The target is a cysteine-rich small domain-containing protein from Methanopyri.

Target sequence: MIPLAEKHFRKLDEENVTEPVGPNEDCDYYPCHYEGQDCTWCFCPLYPCEDESLGEWVKTREGEVWGCADCTMVHDERVAAFLLKRLREIGDGSVLEAVRRIEEDDELRRKLVEEAKRVWRSGQ

Starting minibinder sequence: GESEEERKRELIEKLRIDYLAMKKIAKKYPGGLHYAFKALADEMKELFEKGEIEKLSLKELEEVREEFLYVIGAVADKEVRREFLKELEELEQ

This is the structural model for those sequences.
């Protein structure tokens, strides 16, 4: 987990965020994907999901990295709410702890990606 | 193997070039960049413009490099990524 993402997840815990935060219009880069997007998960808690329906492997000068620039799944308010609830269950109340556990468990991560996709598709 | 100090100097120089390219890209795209790009740009501004980069451990420098790989590979769109790589090549010549 990169330090920028860790800082973001820690902030969600410290502020006790339990519902999607909605559009972050105070961010100079809003909207990153589309007008009205939810900004709870500016860093995806399932990264690297490695689901080729959501992203692709990107070749860099220093090797391959999982790329998800076009993925909008986690910016859907219902998906964001689902992930907030599910991660707090996994991490015993902590988003940061949940992300750490997901990082170490590929099977759990893939399962969560499939669950999130189902929530996403049900709202479309 | 390289000494730790040699590895730090090389990594700092690579990150300095990355930062310069990032600044040029930020001027080209004053909006529409991912939030992670802004977060990294703010961090690197602090590190390089206040001289804090010299105080980082090798582990901390590698973490900044990993953040860079995330921003460029994971979340930058294809056009932004292409322009960033182009700027890197020009700076390294």
């Amino acid at each position: 987990m990169i330090p920028l993402a860790e800082k973001h997840f820690r902030k969600l815990d410290e502020e006790n965020v339990t519902e999607p935060v909605g559009p972050n219009e105070d961010c100079d880069y809003y909207p990153c994907h589309y007008e009205g997007q939810d900004c709870t998960w500016c860093f995806c808690p399932l990264y690297p999901c490695e689901d080729e329906s959501l992203g692709e492997w990107v070749k860099t000068r220093e090797g391959e990295v999982w790329g998800c620039a076009d993925c909008t799944m986690v910016h859907d308010e219902r998906v964001a709410a689902f992930l907030l609830k599910r991660l707090r269950e996994i991490g015993d109340g902590s988003v940061l702890e949940a992300v750490r556990r997901i990082e170490e468990d590929d099977e759990l991560r893939r399962k969560l990606v499939e669950e999130a996709k189902r929530v996403w598709r049900s709202g479309q | 193997g390289e000494s730790e100090e040699e590895r730090k100097r090389e990594l700092i120089e690579k990150l300095r070039i990355d930062y310069l390219a990032m600044k040029k890209i930020a001027k080209k795209y004053p909006g529409g960049l991912h939030y992670a790009f802004k977060a990294l740009a703010d961090e690197m501004k602090e590190l390089f413009e206040k001289g804090e980069i010299e105080k980082l451990s090798l582990k901390e420098l590698e973490e900044v490099r990993e953040e860079f790989l995330y921003v460029i590979g994971a979340v930058a769109d294809k056009e932004v990524r292409r322009e960033f790589l182009k700027e890197l090549e020009e700076l390294e010549q």

Nothing here is measured: all structures and effects on binding are computed predictions.

The first step makes F37V in helix 2 of the binder. The variant's predicted interaction loses strength against the starting design, which remains the current lead. Neither side chain holds a stable contact with the target, so direct contacts do not explain the loss. Valine is smaller and branches at its β-carbon, and it may support the helix less well than phenylalanine.

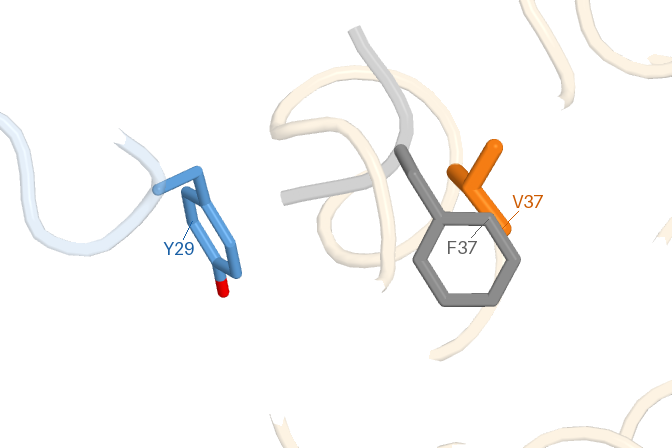
F37V near target Y29, with the old side chain in gray, the new one in orange and the target in blue. Dashes in these pictures mark polar contacts in a single prediction; the description keeps to bonds found in a majority of the models.

The next step makes E67I in helix 3. Against the current lead, it is predicted to lose on binding. Glutamate lies against target I2, P3 and L4 and hydrogen-bonds to the L4 backbone. Isoleucine keeps only the P3 contact and has no side-chain oxygen to accept that bond, which probably contributes to the loss.

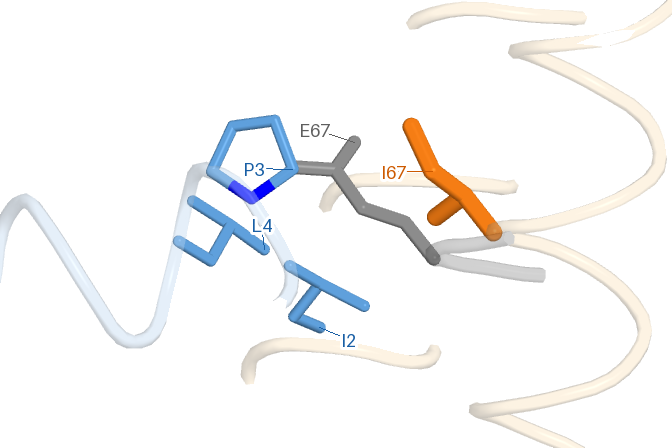
E67I beside target I2, P3 and L4.

E63Y, a turn earlier in helix 3, retains about the same predicted affinity as the lead. Both side chains rest against target P3, suggesting that this contact does not require a negative charge. The lead stays as it is.

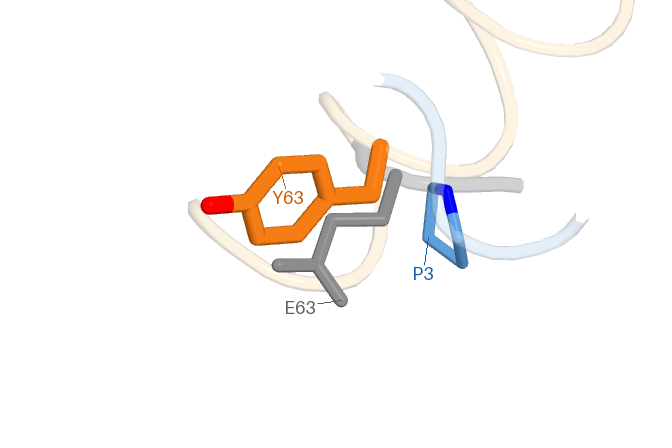
E63Y beside target P3.

A76P changes the binder loop between helices 3 and 4. What it produces is tighter predicted binding. Alanine only grazes target A69, while proline lightly touches both C32 and A69. The larger changes lie elsewhere: binder L69 meets target V65, and binder K78 and R81 form salt bridges with target D70 and E56, respectively. In exchange, binder A74 gives up its contact with target Y47 and its backbone hydrogen bonds to C68 and A69. Proline restricts backbone rotation, so it may hold the loop in a shape that seats the flanking helices better. A76P is carried forward.

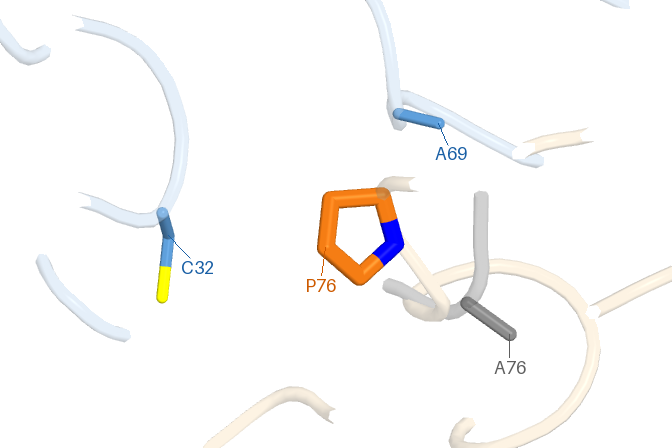
A76P with target C32 and A69, the old binder superimposed on the new pose.

With L40F in helix 2, the modelled interaction loses strength against the new lead. Leucine and phenylalanine each only brush target L4, and binder E63 loses its contact with target P3. The larger ring appears to add bulk without improving the fit, and it is discarded.

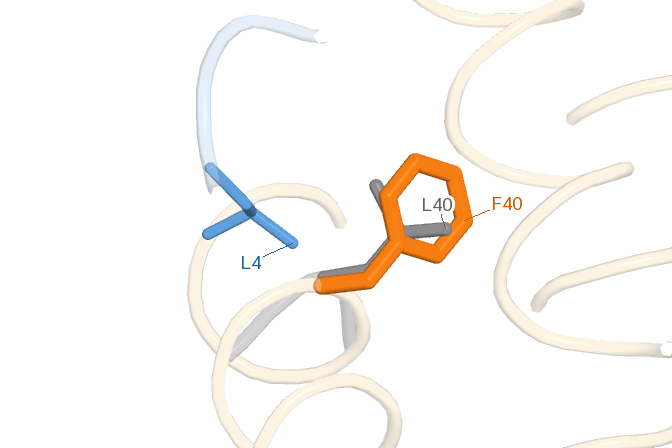
L40F beside target L4.

L85W, in helix 4, is expected to lose to the current lead on binding. Leucine skims target V58 and K59, whereas tryptophan settles against T60 and R61. Meanwhile, binder L69 separates from target V65. A large side chain can gain contact locally while disturbing a neighbouring helix, which may be the case here. Leucine stays.

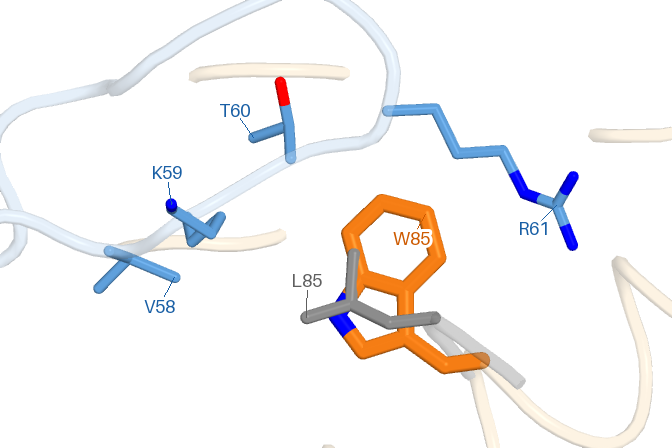
L85W with target V58, K59, T60 and R61.

After E66M in helix 3, computed affinity remains about that of the lead. Both residues make only glancing contact with target I2, so a more hydrophobic side chain probably has little surface to bury here. The mutation is not kept.

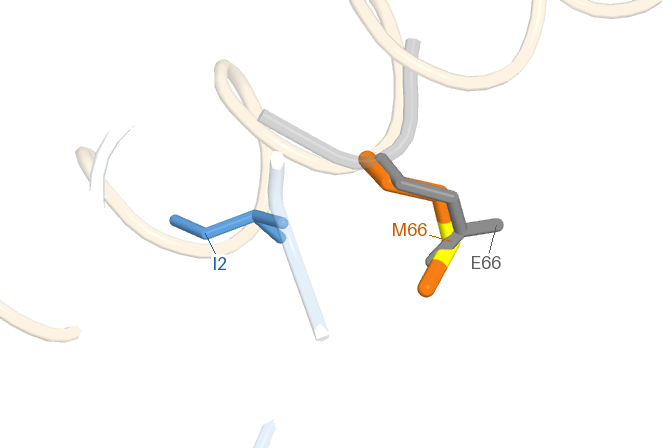
E66M beside target I2.

What Y35G in helix 2 produces is essentially unaltered predicted binding. Tyrosine lies against target C42 and F43, while glycine makes only faint contact with Y29 and C32. The contacts do not explain why removing the ring costs so little, a reminder that a visible contact need not be an essential one. The lead keeps Y35.

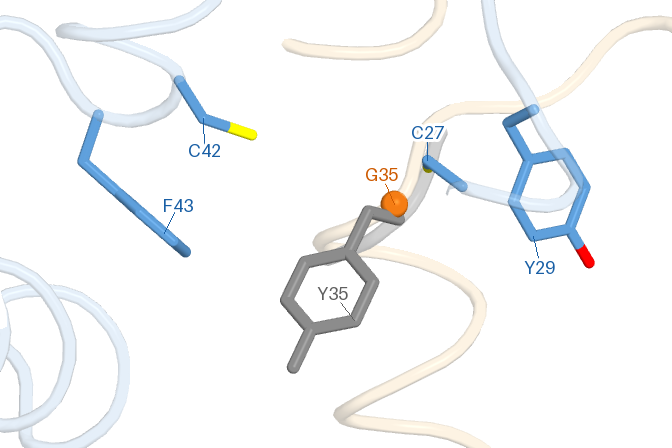
Y35G with target C27, Y29, C42 and F43.

The next mutation is R81Y in helix 4, and its predicted interaction loses strength against the lead. Arginine forms a salt bridge with target E56 and lies along V58, both in a strand. Tyrosine leaves them for T60. Binder L69 also loses target V65, and binder K78 loses its salt bridge to target D70. New contacts, including a salt bridge from binder K38 to target D28, apparently do not compensate, and the mutation is dropped.

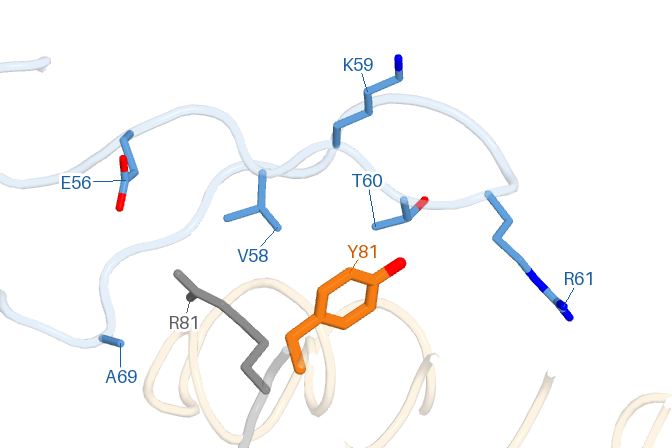
R81Y amid target residues including E56, V58 and T60.

Against the current lead, I72V in helix 3 is predicted to tie on binding. Isoleucine sits against target T60 and V65, while the shorter valine just reaches V58 and T60. The fuller contact seems to contribute little, and the lead is unchanged.

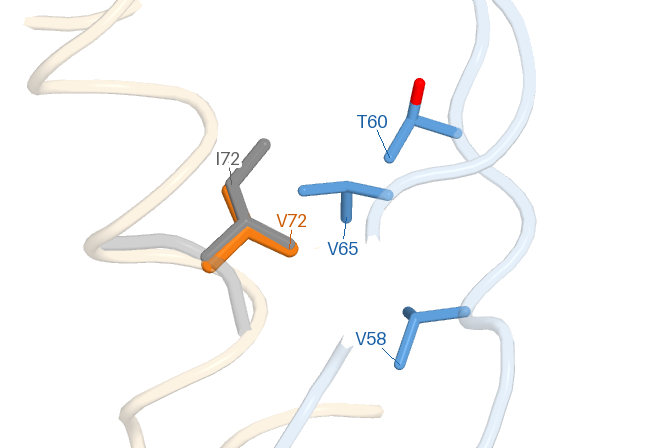
I72V with target V58, T60 and V65.

E43K reverses a charge in helix 2, and predicted affinity improves over the lead. Glutamate has no persistent target contact, whereas lysine reaches the edge of target P3 and L4. Binder L40 now settles against target L4, and binder P76 against target C32. Lysine forms no salt bridge with the target, so the benefit may come from its longer reach and a closer fit nearby. E43K joins A76P in the lead.

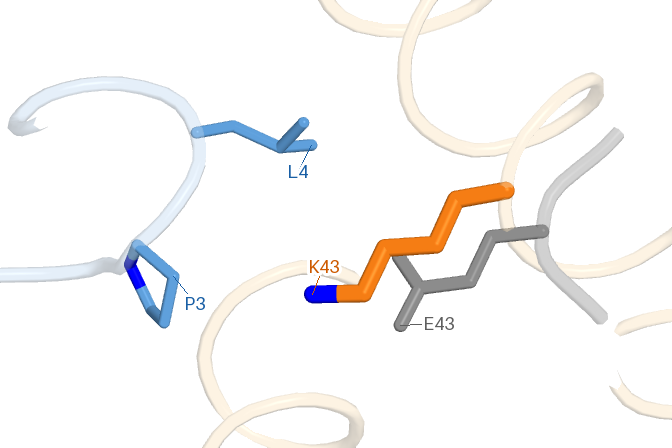
E43K beside target P3 and L4.

What R81Q in helix 4 produces is tighter modelled binding. Glutamine gives up the salt bridge to target E56 but stays against V58. Elsewhere, binder K14 gains contact with target E62, binder K43 closes on target L4, and binder Y70 hydrogen-bonds to the backbone of target C44. Both glutamine and tyrosine remove the charge at position 81, with opposite results. Fitting against V58 without a bulky ring therefore seems to matter more than the salt bridge. R81Q is carried forward.

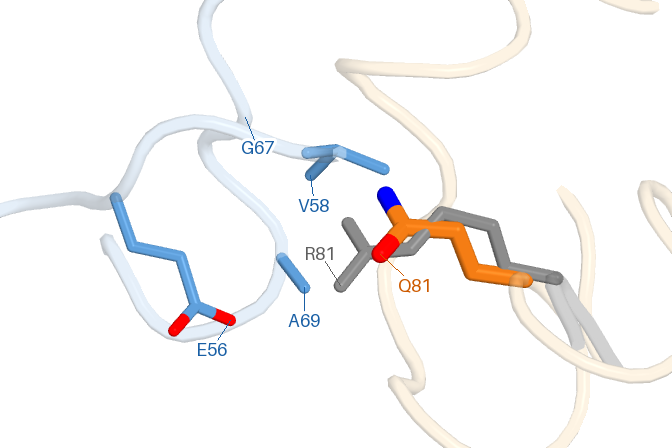
R81Q with target E56, V58, G67 and A69.

With P76L in the binder loop, the predicted interaction loses a great deal of strength against this lead. Proline by now nestles against target C32 and H33, whereas leucine only grazes A69. The effects spread: binder K14 loses its salt bridge to target E62, and binder L33 leaves target Y29. Removing the ring plausibly costs both a local fit and a backbone constraint that positions the binder. Proline stays.

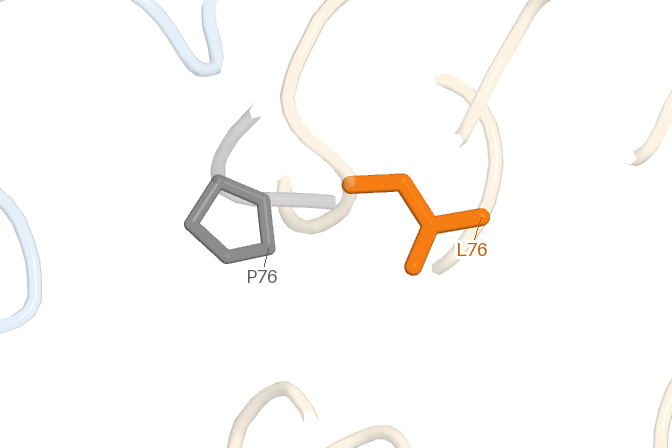
P76L, with the old binder superimposed on the new pose.

Against the current lead, K43L in helix 2 is predicted to lose heavily on binding. Lysine lies against target L4, but leucine makes no lasting target contact. Binder H34, Y35 and F37 also lose contact with target C32, C27 and Y29, respectively. Although target L4 is hydrophobic, lysine may suit it better because its long chain can reach across while the charged tip stays in water. The lead keeps K43.

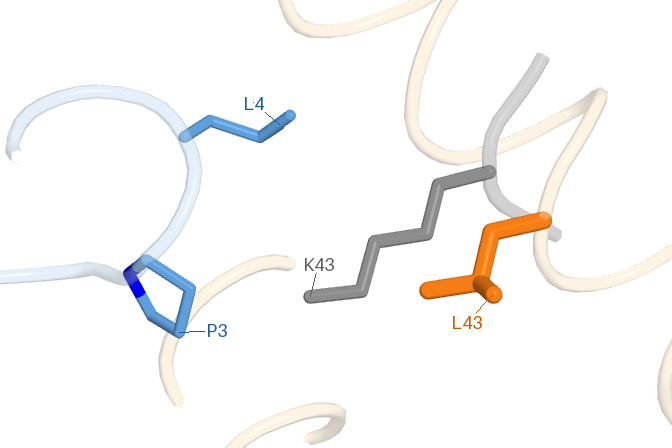
K43L beside target P3 and L4.

After E67V in helix 3, computed affinity is greatly diminished relative to the lead. Valine keeps the contact with target I2 but loses P3, L4 and the hydrogen bond to the L4 backbone. Backbone NH groups near the start of a helix, where target L4 sits, often need an outside acceptor. Like isoleucine, valine cannot supply one, which probably explains part of the loss. It is discarded.

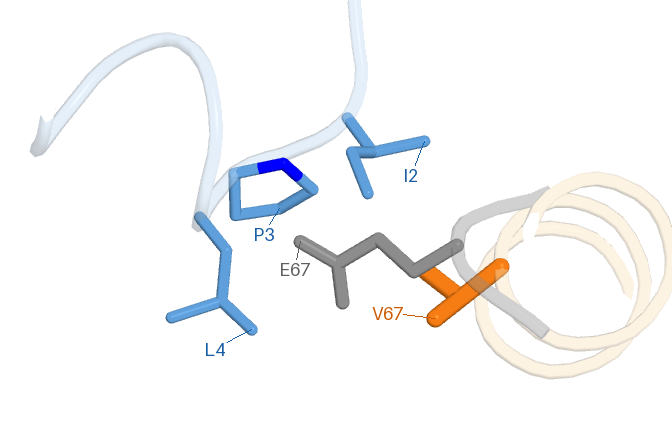
E67V beside target I2, P3 and L4.

What P76F produces in the binder loop is much weaker predicted binding. Phenylalanine trades proline's contacts with target C32 and H33 for a light touch on A69, and binder L33 and F37 both leave target Y29. The resemblance to P76L suggests that this position depends on proline's shape and that hydrophobic bulk is no substitute. The lead is unchanged.

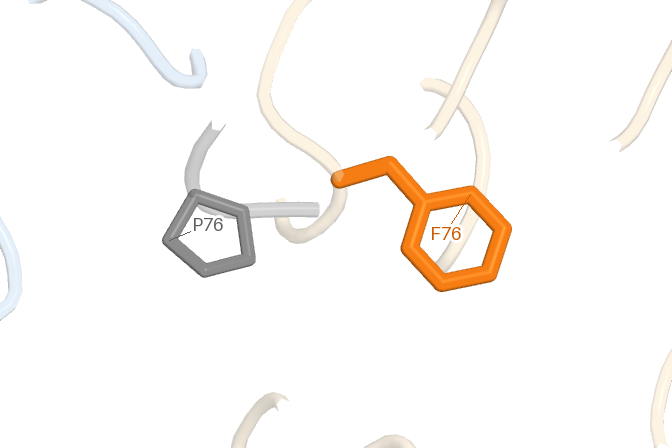
P76F, with the old binder superimposed on the new pose.

With E63I in helix 3, the modelled interaction loses strength against the lead. Isoleucine still touches target P3, but binder K14, H34 and K43 lose close contact with target E62, C32 and L4, respectively. Tyrosine is tolerated here in the starting design, so loss of charge alone is an unlikely cause. A β-branched side chain may instead sit less comfortably in this helix. Glutamate stays.

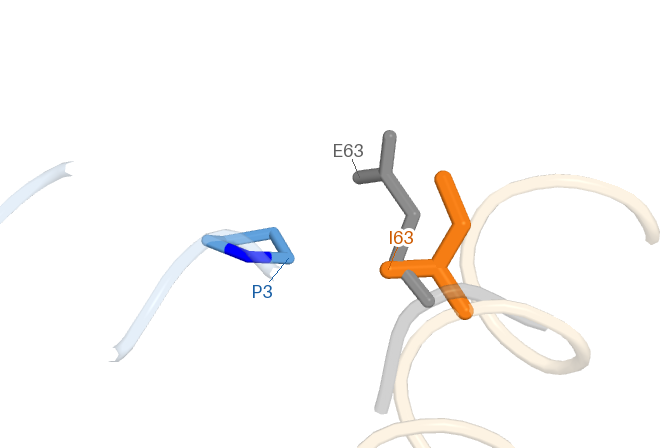
E63I beside target P3.

L69M, also in helix 3, is expected to tie with the current lead on binding. Methionine preserves leucine's contact with target V65 and extends to T60. The cost of ordering a more flexible side chain may offset the added contact, and the mutation is not kept.

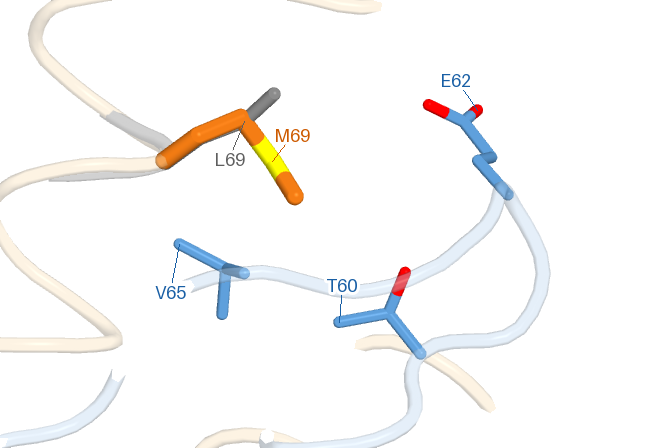
L69M with target T60, E62 and V65.

E67D shortens an acidic side chain in helix 3, and predicted affinity falls far below that of the lead. Aspartate keeps the charge, the contacts with target P3 and L4, and the backbone hydrogen bond, but it no longer reaches I2. Binder K14, H34 and K43 again lose close contact with target E62, C32 and L4. The hydrogen bond alone is evidently not enough, and making it with a shorter side chain may pull the binder out of position. The lead keeps E67.

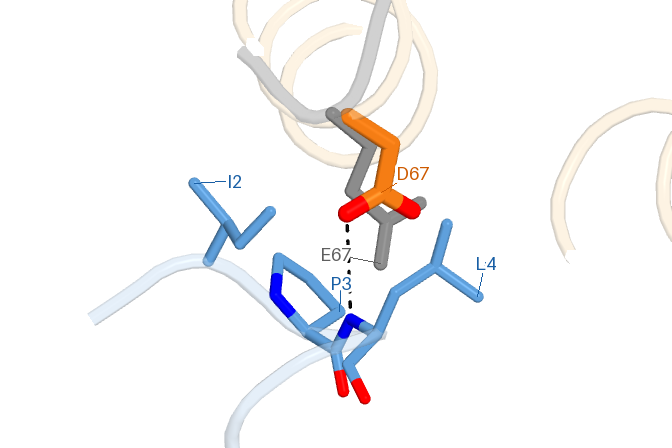
E67D beside target I2, P3 and L4.

The best design overall is E43K/A76P/R81Q. It is predicted to bind far better than the starting design, and its interface is modelled with confidence.

Final sequence: GESEEERKRELIEKLRIDYLAMKKIAKKYPGGLHYAFKALADKMKELFEKGEIEKLSLKELEEVREEFLYVIGAVPDKEVQREFLKELEELEQ

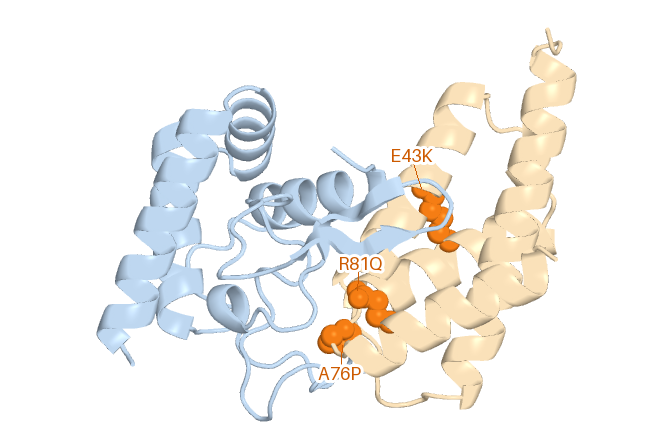
The final complex, with the target in pale blue, the binder in pale orange and the E43K/A76P/R81Q side chains as orange spheres.

Against this target, the predictions favor precise side-chain length and shape over added bulk. Target I2, P3 and L4 are best served by glutamate at binder position 67, which spans them and bonds to the backbone, with a long, flexible lysine at 43 beside L4. Target C32 and H33 favor proline at binder position 76, and target V58 favors a slim, neutral glutamine at 81. Binder Y70 also contacts target I2, F43 and Y47, and binder K14, K38 and K78 form salt bridges with acidic target residues, although no step tests these positions directly.

Binder positions 35, 66, 69 and 72 each tolerate the substitution tried, as does 63 with tyrosine, without predicted gain. The predictions argue most strongly against shortening binder E67 or making it hydrophobic, replacing P76 with a large hydrophobic residue, and putting leucine at 43. They also disfavor the aromatic rings tried at 40, 81 and 85, and the β-branched residues tried at 37 and 63.